# An antibody Fv against a PadR family regulator

An arginine on one helix of the target, a PadR family transcriptional regulator from Bacillota, met both chains of the starting antibody. Around it lay tyrosines, lysines, a glutamate and a proline-bearing loop. All structures and effects on binding described here came from computational prediction, not from laboratory measurement.

Target: MNIQFKKGALEMIVLLIIKKEPQYGYSLVQNISKHMMIAEGTVYPLLRRLVKESCLTTYYEPSMEGPARKYYELTRVGNQRLQQLKSEWHEFVSIVKIFIEESECE

Starting design: VH: EVQLVQSGAEVKKPGSSVKVSCKASGGTPISKLVSWVRQAPGQGLEWMGAIFVRDGTANYAQKFQGRVTITADESTSTAYMELSSLRSEDTAVYYCARVDLDSMELYYWGQGTLVTVSS VL: NFMLTQPHSVSESPGKTVTISCTRSSGSIGDGAVQWYQQRPGSAPTTVIYEYKLRASGVPDRFSGSIDSSSNSASLTISGLKTEDEADYYCQSYDDDLEVMVFGGGTKLTVL

Predicted complex (target, then binder):
Amino acid sequence: MNIQFKKGALEMIVLLIIKKEPQYGYSLVQNISKHMMIAEGTVYPLLRRLVKESCLTTYYEPSMEGPARKYYELTRVGNQRLQQLKSEWHEFVSIVKIFIEESECE
Amino acid sequence: EVQLVQSGAEVKKPGSSVKVSCKASGGTPISKLVSWVRQAPGQGLEWMGAIFVRDGTANYAQKFQGRVTITADESTSTAYMELSSLRSEDTAVYYCARVDLDSMELYYWGQGTLVTVSS
Amino acid sequence: NFMLTQPHSVSESPGKTVTISCTRSSGSIGDGAVQWYQQRPGSAPTTVIYEYKLRASGVPDRFSGSIDSSSNSASLTISGLKTEDEADYYCQSYDDDLEVMVFGGGTKLTVL
Repeated sequence: MNIQFKKGALEMIVLLIIKKEPQYGYSLVQNISKHMMIAEGTVYPLLRRLVKESCLTTYYEPSMEGPARKYYELTRVGNQRLQQLKSEWHEFVSIVKIFIEESECE
Repeated sequence: EVQLVQSGAEVKKPGSSVKVSCKASGGTPISKLVSWVRQAPGQGLEWMGAIFVRDGTANYAQKFQGRVTITADESTSTAYMELSSLRSEDTAVYYCARVDLDSMELYYWGQGTLVTVSS
Repeated sequence: NFMLTQPHSVSESPGKTVTISCTRSSGSIGDGAVQWYQQRPGSAPTTVIYEYKLRASGVPDRFSGSIDSSSNSASLTISGLKTEDEADYYCQSYDDDLEVMVFGGGTKLTVL
């Protein structure tokens, strides 16, 4: 899959997964990896940006066997961002589909 | 508890290279992100670079760009740092550390490896 | 990229309180989480504070961290100073854009 398509959709995909239930970083990367290749070095900076922008909030779950797990949870601001991204994605796909169909109508 | 065990102290001549190893003990995989930090005698901590072990992507401090190579072998749970064109000012203790990807905290440090560069 | 500036040394008497500053040169101190490490002579550093103000496991609650946006700095505060607190202290942060770690220059704490 083209890297620019991945980048264009990654924020929306991350928010969609977290909307279903809170995620820790590793579980999020595993969920994305079921469908496409993704580097941890791409996902974690995005998570930090979404927290900084108040789209996500975090909490720690205690662990007796190592560092506590940091969970990411969707905020109201984050859900608003997600709804806007979904709308923009649908519009973009519709526009691209028009041009694909025009090229096939030869 | 899982520890990082580094290779032993080395004495090197100027112009040579050194390669320090860092192994996760107890059969545990080395961390997803391993950082290398050095400390010259009486000086502060100086970040050298880090590697994402799974994909082999390394990032380096600008000061060391071109002289440092950081690699990892996931199958042996070992990371390596190689510093070339050694000078006397490269005399330092070299640490590897596990990095927490969420906070970017260096939460587990190896014991350190003293590298002495002398003519 | 940015630099983190710490005082070279601080000293205080047992039982008193000391604060060590860590000032960020550019961008916001809130843009990258700040960690604090303690290092005793001959030993590797150990975390005392991560994520600005969270104590690492086993660290007494007389160690605390804070952030001040107006001075663009983070601080480590140690109350009820003990002689065992005598060490070097480093702040650290990460630049996501440049993908580099940044350490402060370190602060020698003397307990007299």

Binder residues are marked VH or VL and numbered sequentially along each chain; unmarked residues belong to the target. Each round was built on the baseline, the best design up to that point.

## VL and CDR-H3 at the target's strands

Round 1 combined VL Glu51Trp and VL Leu54Val in CDR-L2, where the glutamate had formed a salt bridge with Lys70 and the leucine had rested against Tyr60. The variant was predicted to bind much more weakly. It could not be placed reliably on the target, perhaps because a bulky neutral ring had replaced the lysine's charge partner.

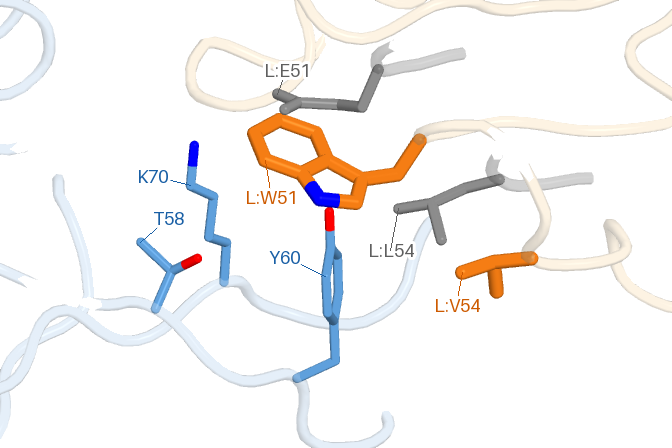
VL Glu51Trp and VL Leu54Val near Tyr60 and Lys70, with old side chains gray, new ones orange and target residues blue. Only one of the repeated predictions is pictured each time, with dashes for its possible hydrogen bonds; the text counts only contacts that most of the models share.

Round 2 paired VH Asp102Met with VL Leu54Val, again changing the contact with Tyr60. The CDR-H3 aspartate had lain against Tyr44, Lys70 and Tyr72, hydrogen-bonding to Tyr72 and, through its backbone, to Arg48. The calculation strongly disfavored the pair. No dependable complex emerged; methionine may have suited this polar spot poorly, although the valine could also have contributed.

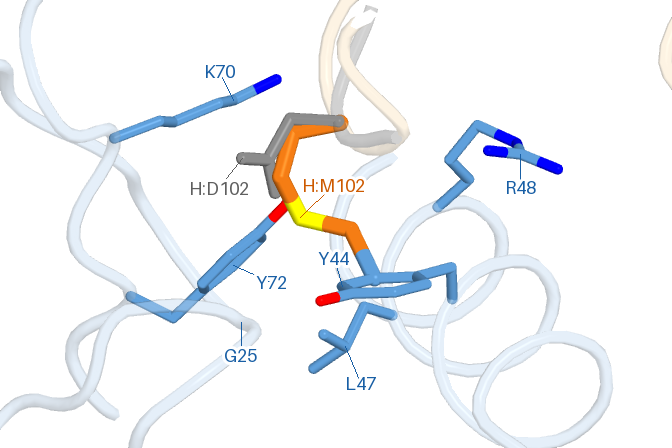
VH Asp102Met among Tyr44, Arg48, Lys70 and Tyr72.

Round 3 made VH Leu101Gln, VH Asp102Tyr and VL Glu51Asp. The leucine had touched Glu40 and Tyr44, its backbone bonded to Arg48, and both acids had met Lys70. A much weaker binder was expected, so the starting design remained the baseline. The binding geometry was uncertain, possibly reflecting lost nonpolar contact and poorer acid placement around Lys70.

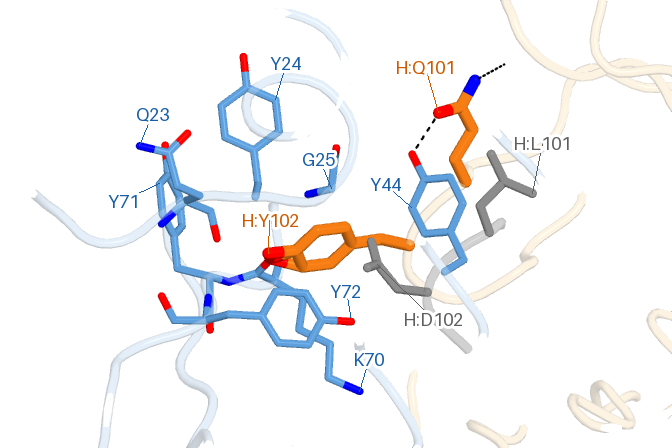
VH Asp102Tyr and VH Leu101Gln near Tyr44, Lys70 and Tyr72.

## The Pro67 loop and the basic side chains

Round 4 introduced VH Pro29Glu and VH Ile30Gly in CDR-H1, with VH Asp100Tyr in CDR-H3. None of the old residues had held a steady target contact. This design was predicted to bind more tightly and became the baseline.

The new tyrosine lay against Pro67 and hydrogen-bonded to the backbone of Ala68 and Lys70, while the other replacements only grazed Tyr26. VH Ser31 gained hydrogen bonds to Glu40 and Tyr44 as VH Lys32 lost its salt bridge to Glu40. Aromatic rings fit well against proline, making the tyrosine a plausible contributor, but it was not tested alone.

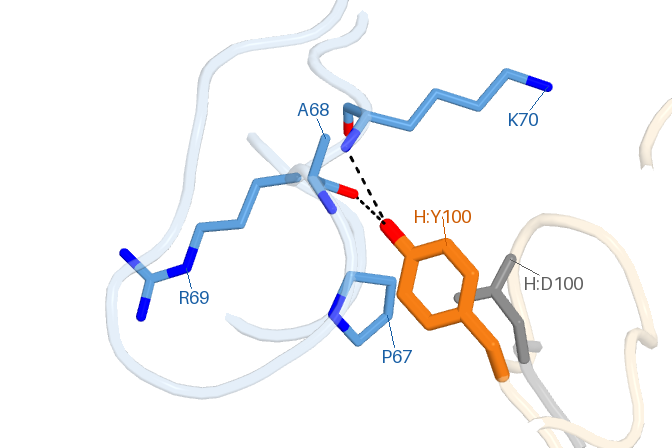
VH Asp100Tyr beside Pro67, Ala68 and Lys70.

In round 5, VL Glu51Leu replaced an acid bonded to Tyr60 and Lys70, and VL Asp96Tyr replaced a CDR-L3 acid that touched Pro45 and paired with Arg48. Together they were predicted to diminish binding greatly. The model found no trustworthy arrangement, consistent with a need for those salt bridges.

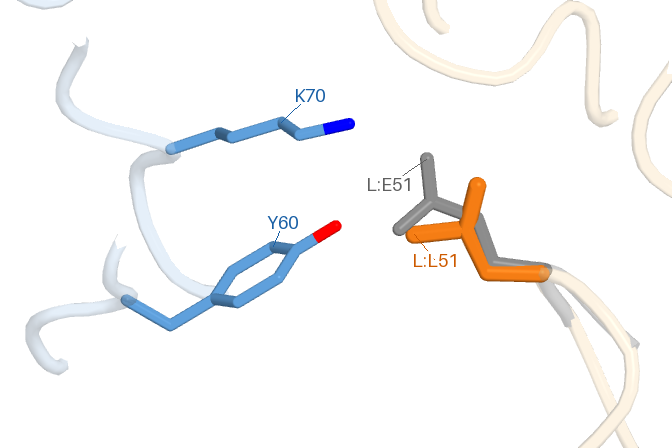
VL Glu51Leu near Tyr60 and Lys70, with the variant laid onto the earlier design's pose.

Round 6 tested VH Gly27His, at a position without steady contact, and VH Tyr100Leu, at the ring against Pro67. The result was heavily disfavored by the calculation. The binder shifted: the histidine met Pro67, the leucine met Tyr60, and VH Leu101 lost Tyr44 and Arg48. Leucine lacks tyrosine's hydroxyl, which may have helped hold CDR-H3 in place.

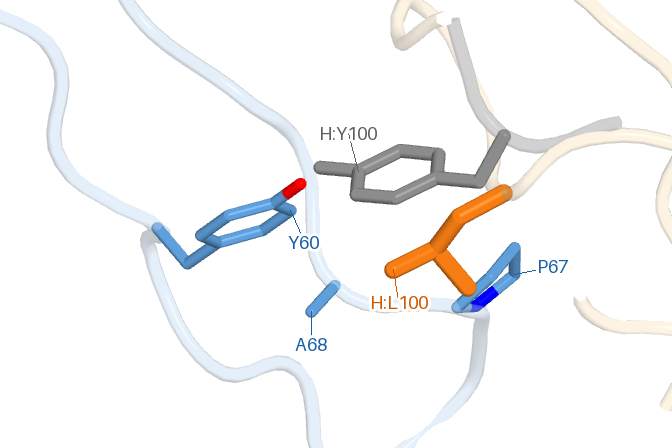
VH Tyr100Leu near Tyr60, Pro67 and Ala68, with the old binder laid onto the new pose.

Round 7 combined VH Phe52Tyr, VH Leu101Ser and VL Asp96Arg. The CDR-H2 phenylalanine had touched Glu40 and Gly41, the leucine Tyr44 and Arg48, and the aspartate Pro45 and Arg48. This variant was expected to be a far weaker binder. The tyrosine added contact with Tyr44, but the serine held nothing steadily, and the arginine lay against Arg48 and Lys52. Lost packing and charge repulsion probably outweighed any gain.

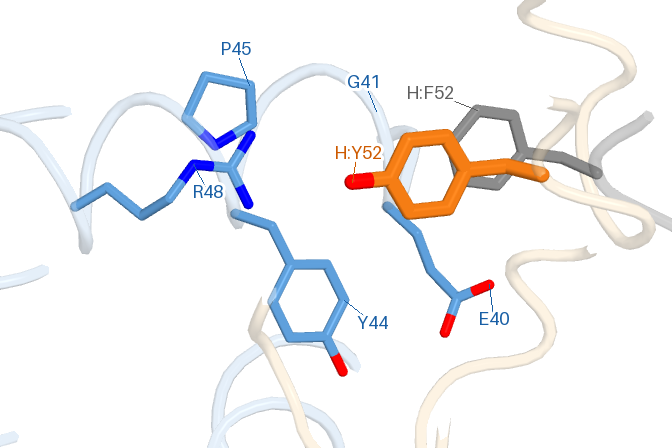
VH Phe52Tyr beside Glu40, Gly41 and Tyr44.

Round 8 made VH Thr28Arg in CDR-H1 and VH Thr57Asp in CDR-H2, where neither threonine had a lasting contact. The pair was predicted to boost binding and was carried forward. The arginine stretched along Glu65, Gly66 and Pro67, hydrogen-bonding to Ser63 and the Pro67 backbone despite the like charge of nearby Arg69. The aspartate only brushed Ala39, but VH Arg54 gained contacts with Glu40 and the Ile38 backbone. Either region could have supplied the benefit.

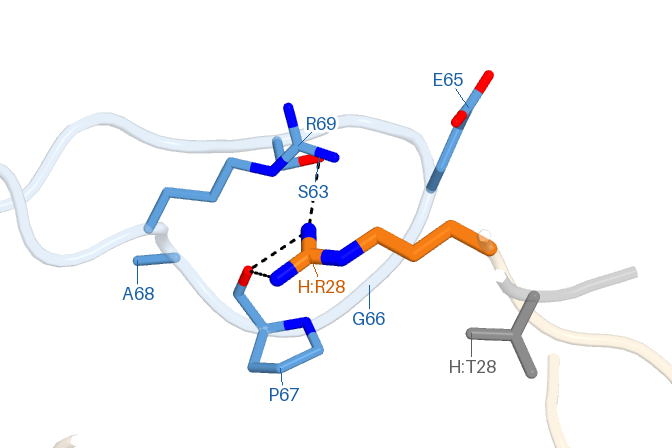
VH Thr28Arg along Ser63, Glu65, Gly66, Pro67 and Arg69.

## The Glu40 and Tyr44 patch and the wider rim

Round 9 brought together VH Ser31Pro, VL Gly32Asn and VL Met101Phe. The serine had hydrogen-bonded to Glu40 and Tyr44; neither VL residue had steadily engaged the target. The design was predicted to bind more weakly. Proline nestled against Tyr26, Glu40 and Tyr44 without those bonds, and the VL replacements found no partner. Loss of the VH Arg54 salt bridge to Glu40 and the VL Tyr94 contact with Arg48 may have mattered.

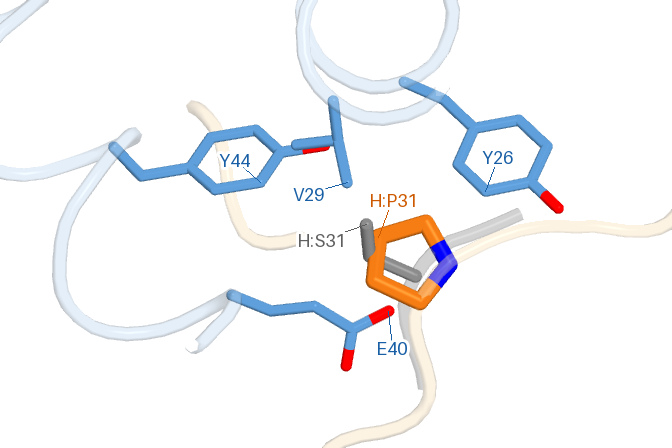
VH Ser31Pro among Tyr26, Glu40 and Tyr44.

Round 10 comprised VH Asp55Ser, VL Leu54Val and VL Asp96Asn. The old residues had, respectively, bonded to the Glu40 backbone, touched Tyr60 and formed a salt bridge with Arg48. The calculation disfavored this set by a wide margin. Serine and valine fell out of steady contact, while asparagine hydrogen-bonded to Arg48 and the Pro45 backbone. A neutral amide may have been a poor substitute for the charge, though the other losses clouded that reading.

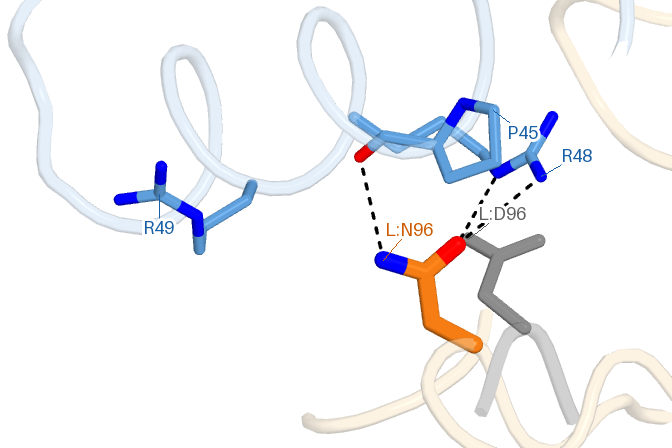
VL Asp96Asn near Pro45, Arg48 and Arg49.

In round 11, VH Tyr100Lys and VH Tyr107Thr replaced rings lying on Pro67, and VL Leu54Lys replaced the leucine on Tyr60. A weaker binder was expected. Both lysines merely skimmed the target and the threonine made no lasting contact, suggesting that these surfaces preferred rings and nonpolar bulk.

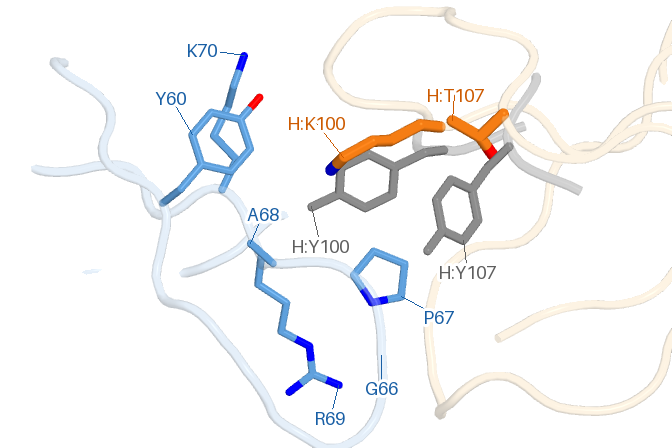
VH Tyr100Lys and VH Tyr107Thr near Tyr60, Pro67, Ala68 and Lys70.

Round 12 paired VH Ser31Pro, at the serine bonded to Glu40 and Tyr44, with VL Met101Phe, at a position lacking steady contact. These replacements were predicted to diminish binding. Proline sat as before and phenylalanine stayed off the target. VH Glu29 lost Tyr26, VL Tyr94 lost Arg48 and VL Asp96 lost Pro45, hinting at an indirect cost.

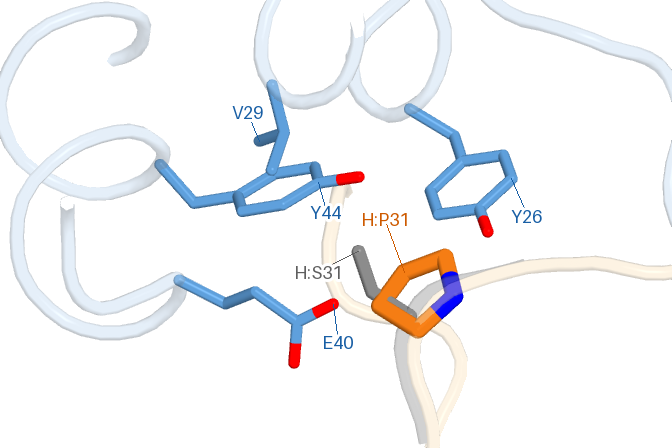
VH Ser31Pro with Tyr26, Val29, Glu40 and Tyr44.

Round 13 made VH Arg54Tyr and VH Tyr100Leu. The arginine had held Glu40 and the Ile38 backbone; the tyrosine had held Pro67 and the backbone of Ala68 and Lys70. The variant was predicted to bind far more weakly. The new tyrosine scarcely reached Glu40, and leucine kept Pro67 without the hydrogen bonds. Missing polar links at either site offered a likely explanation.

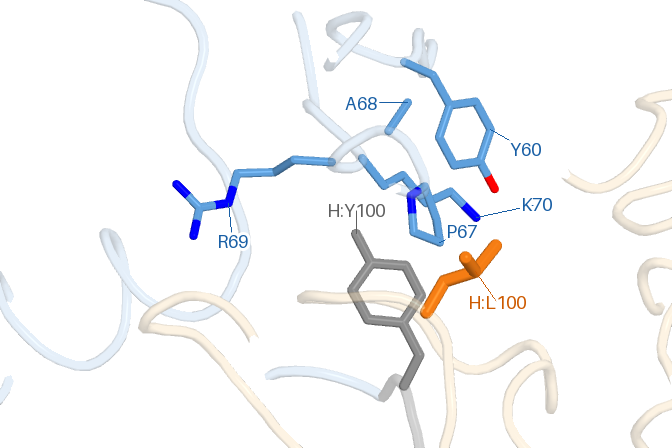
VH Tyr100Leu beside Pro67, Ala68 and Lys70.

Round 14 coupled VH Ser31Pro, again removing the hydroxyl near Glu40 and Tyr44, with VL Gly32Asn, at a glycine without a steady partner. It was strongly disfavored by the calculation. Proline made its usual contacts and asparagine no steady ones, while VL Tyr94 lost Arg48 and VL Asp96 lost Pry45's ring contact. The contacts did not explain why the penalty exceeded that of round 9.

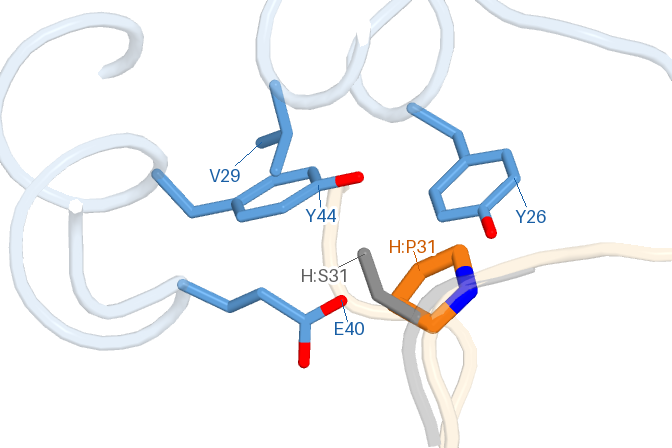
VH Ser31Pro near Tyr26, Glu40 and Tyr44.

Round 15 joined VH Ser31Pro, at the same hydrogen-bonding serine, to VH Glu105Ala, at a CDR-H3 acid with no steady target contact. The calculation favored this pair, and it became the baseline. Proline again met Tyr26, Glu40 and Tyr44. VH Tyr107 gained Gly66, and VH Tyr108 and VL Tyr50 gained Pro67, while VH Arg28 gave up part of its hold on that loop. Since proline had also appeared in disfavored designs, removing the glutamate may have helped the tyrosines settle, but neither replacement was isolated.

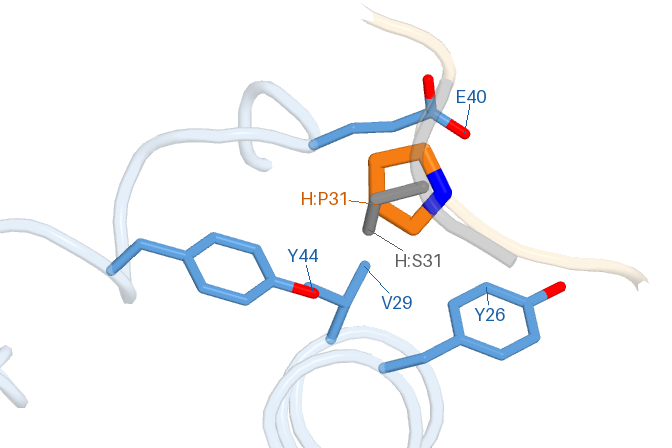
VH Ser31Pro facing Tyr26, Val29, Glu40 and Tyr44.

## The whole interface

The round 15 design was the best overall and was predicted to bind much more tightly than the start, with a confidently modelled interface. Its replacements all lay in VH: Thr28Arg, Pro29Glu, Ile30Gly, Ser31Pro, Thr57Asp, Asp100Tyr and Glu105Ala.

Final design: VH: EVQLVQSGAEVKKPGSSVKVSCKASGGREGPKLVSWVRQAPGQGLEWMGAIFVRDGDANYAQKFQGRVTITADESTSTAYMELSSLRSEDTAVYYCARVYLDSMALYYWGQGTLVTVSS VL: NFMLTQPHSVSESPGKTVTISCTRSSGSIGDGAVQWYQQRPGSAPTTVIYEYKLRASGVPDRFSGSIDSSSNSASLTISGLKTEDEADYYCQSYDDDLEVMVFGGGTKLTVL

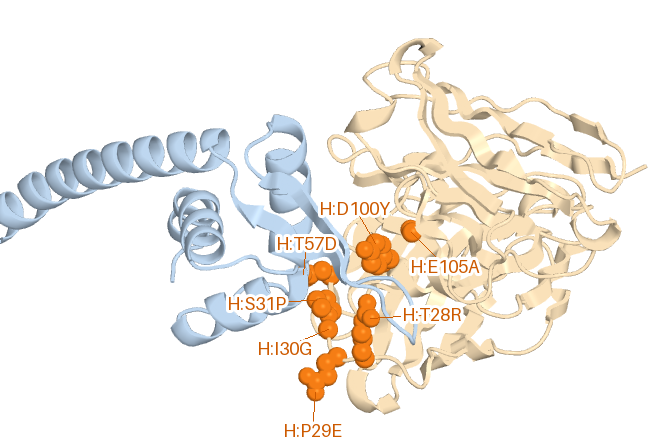
The final complex, with the target pale blue, the binder pale orange and side chains that differ from the start as orange spheres.

Because replacements came in groups, preferences at single positions remained inferences. The predictions favored acids facing the target's basic residues: VL Glu51 at Lys70, VL Asp96 at Arg48, and VH Asp102 beside Lys70 and Tyr72. They favored leucines against the target's tyrosines, VH Leu101 on Tyr44 and VL Leu54 on Tyr60. Around Pro67 they favored aromatic rings, notably VH Tyr100, which also bonded to the target's backbone, with VH Arg28 reaching the same loop. Near Glu40 they favored keeping the polar links of VH Arg54 and VH Asp55, while VH Pro31 was favored only alongside VH Ala105. The combinations to avoid were those that neutralized or reversed the contacting acids, shortened the leucines or made them polar, or removed tyrosines from Pro67.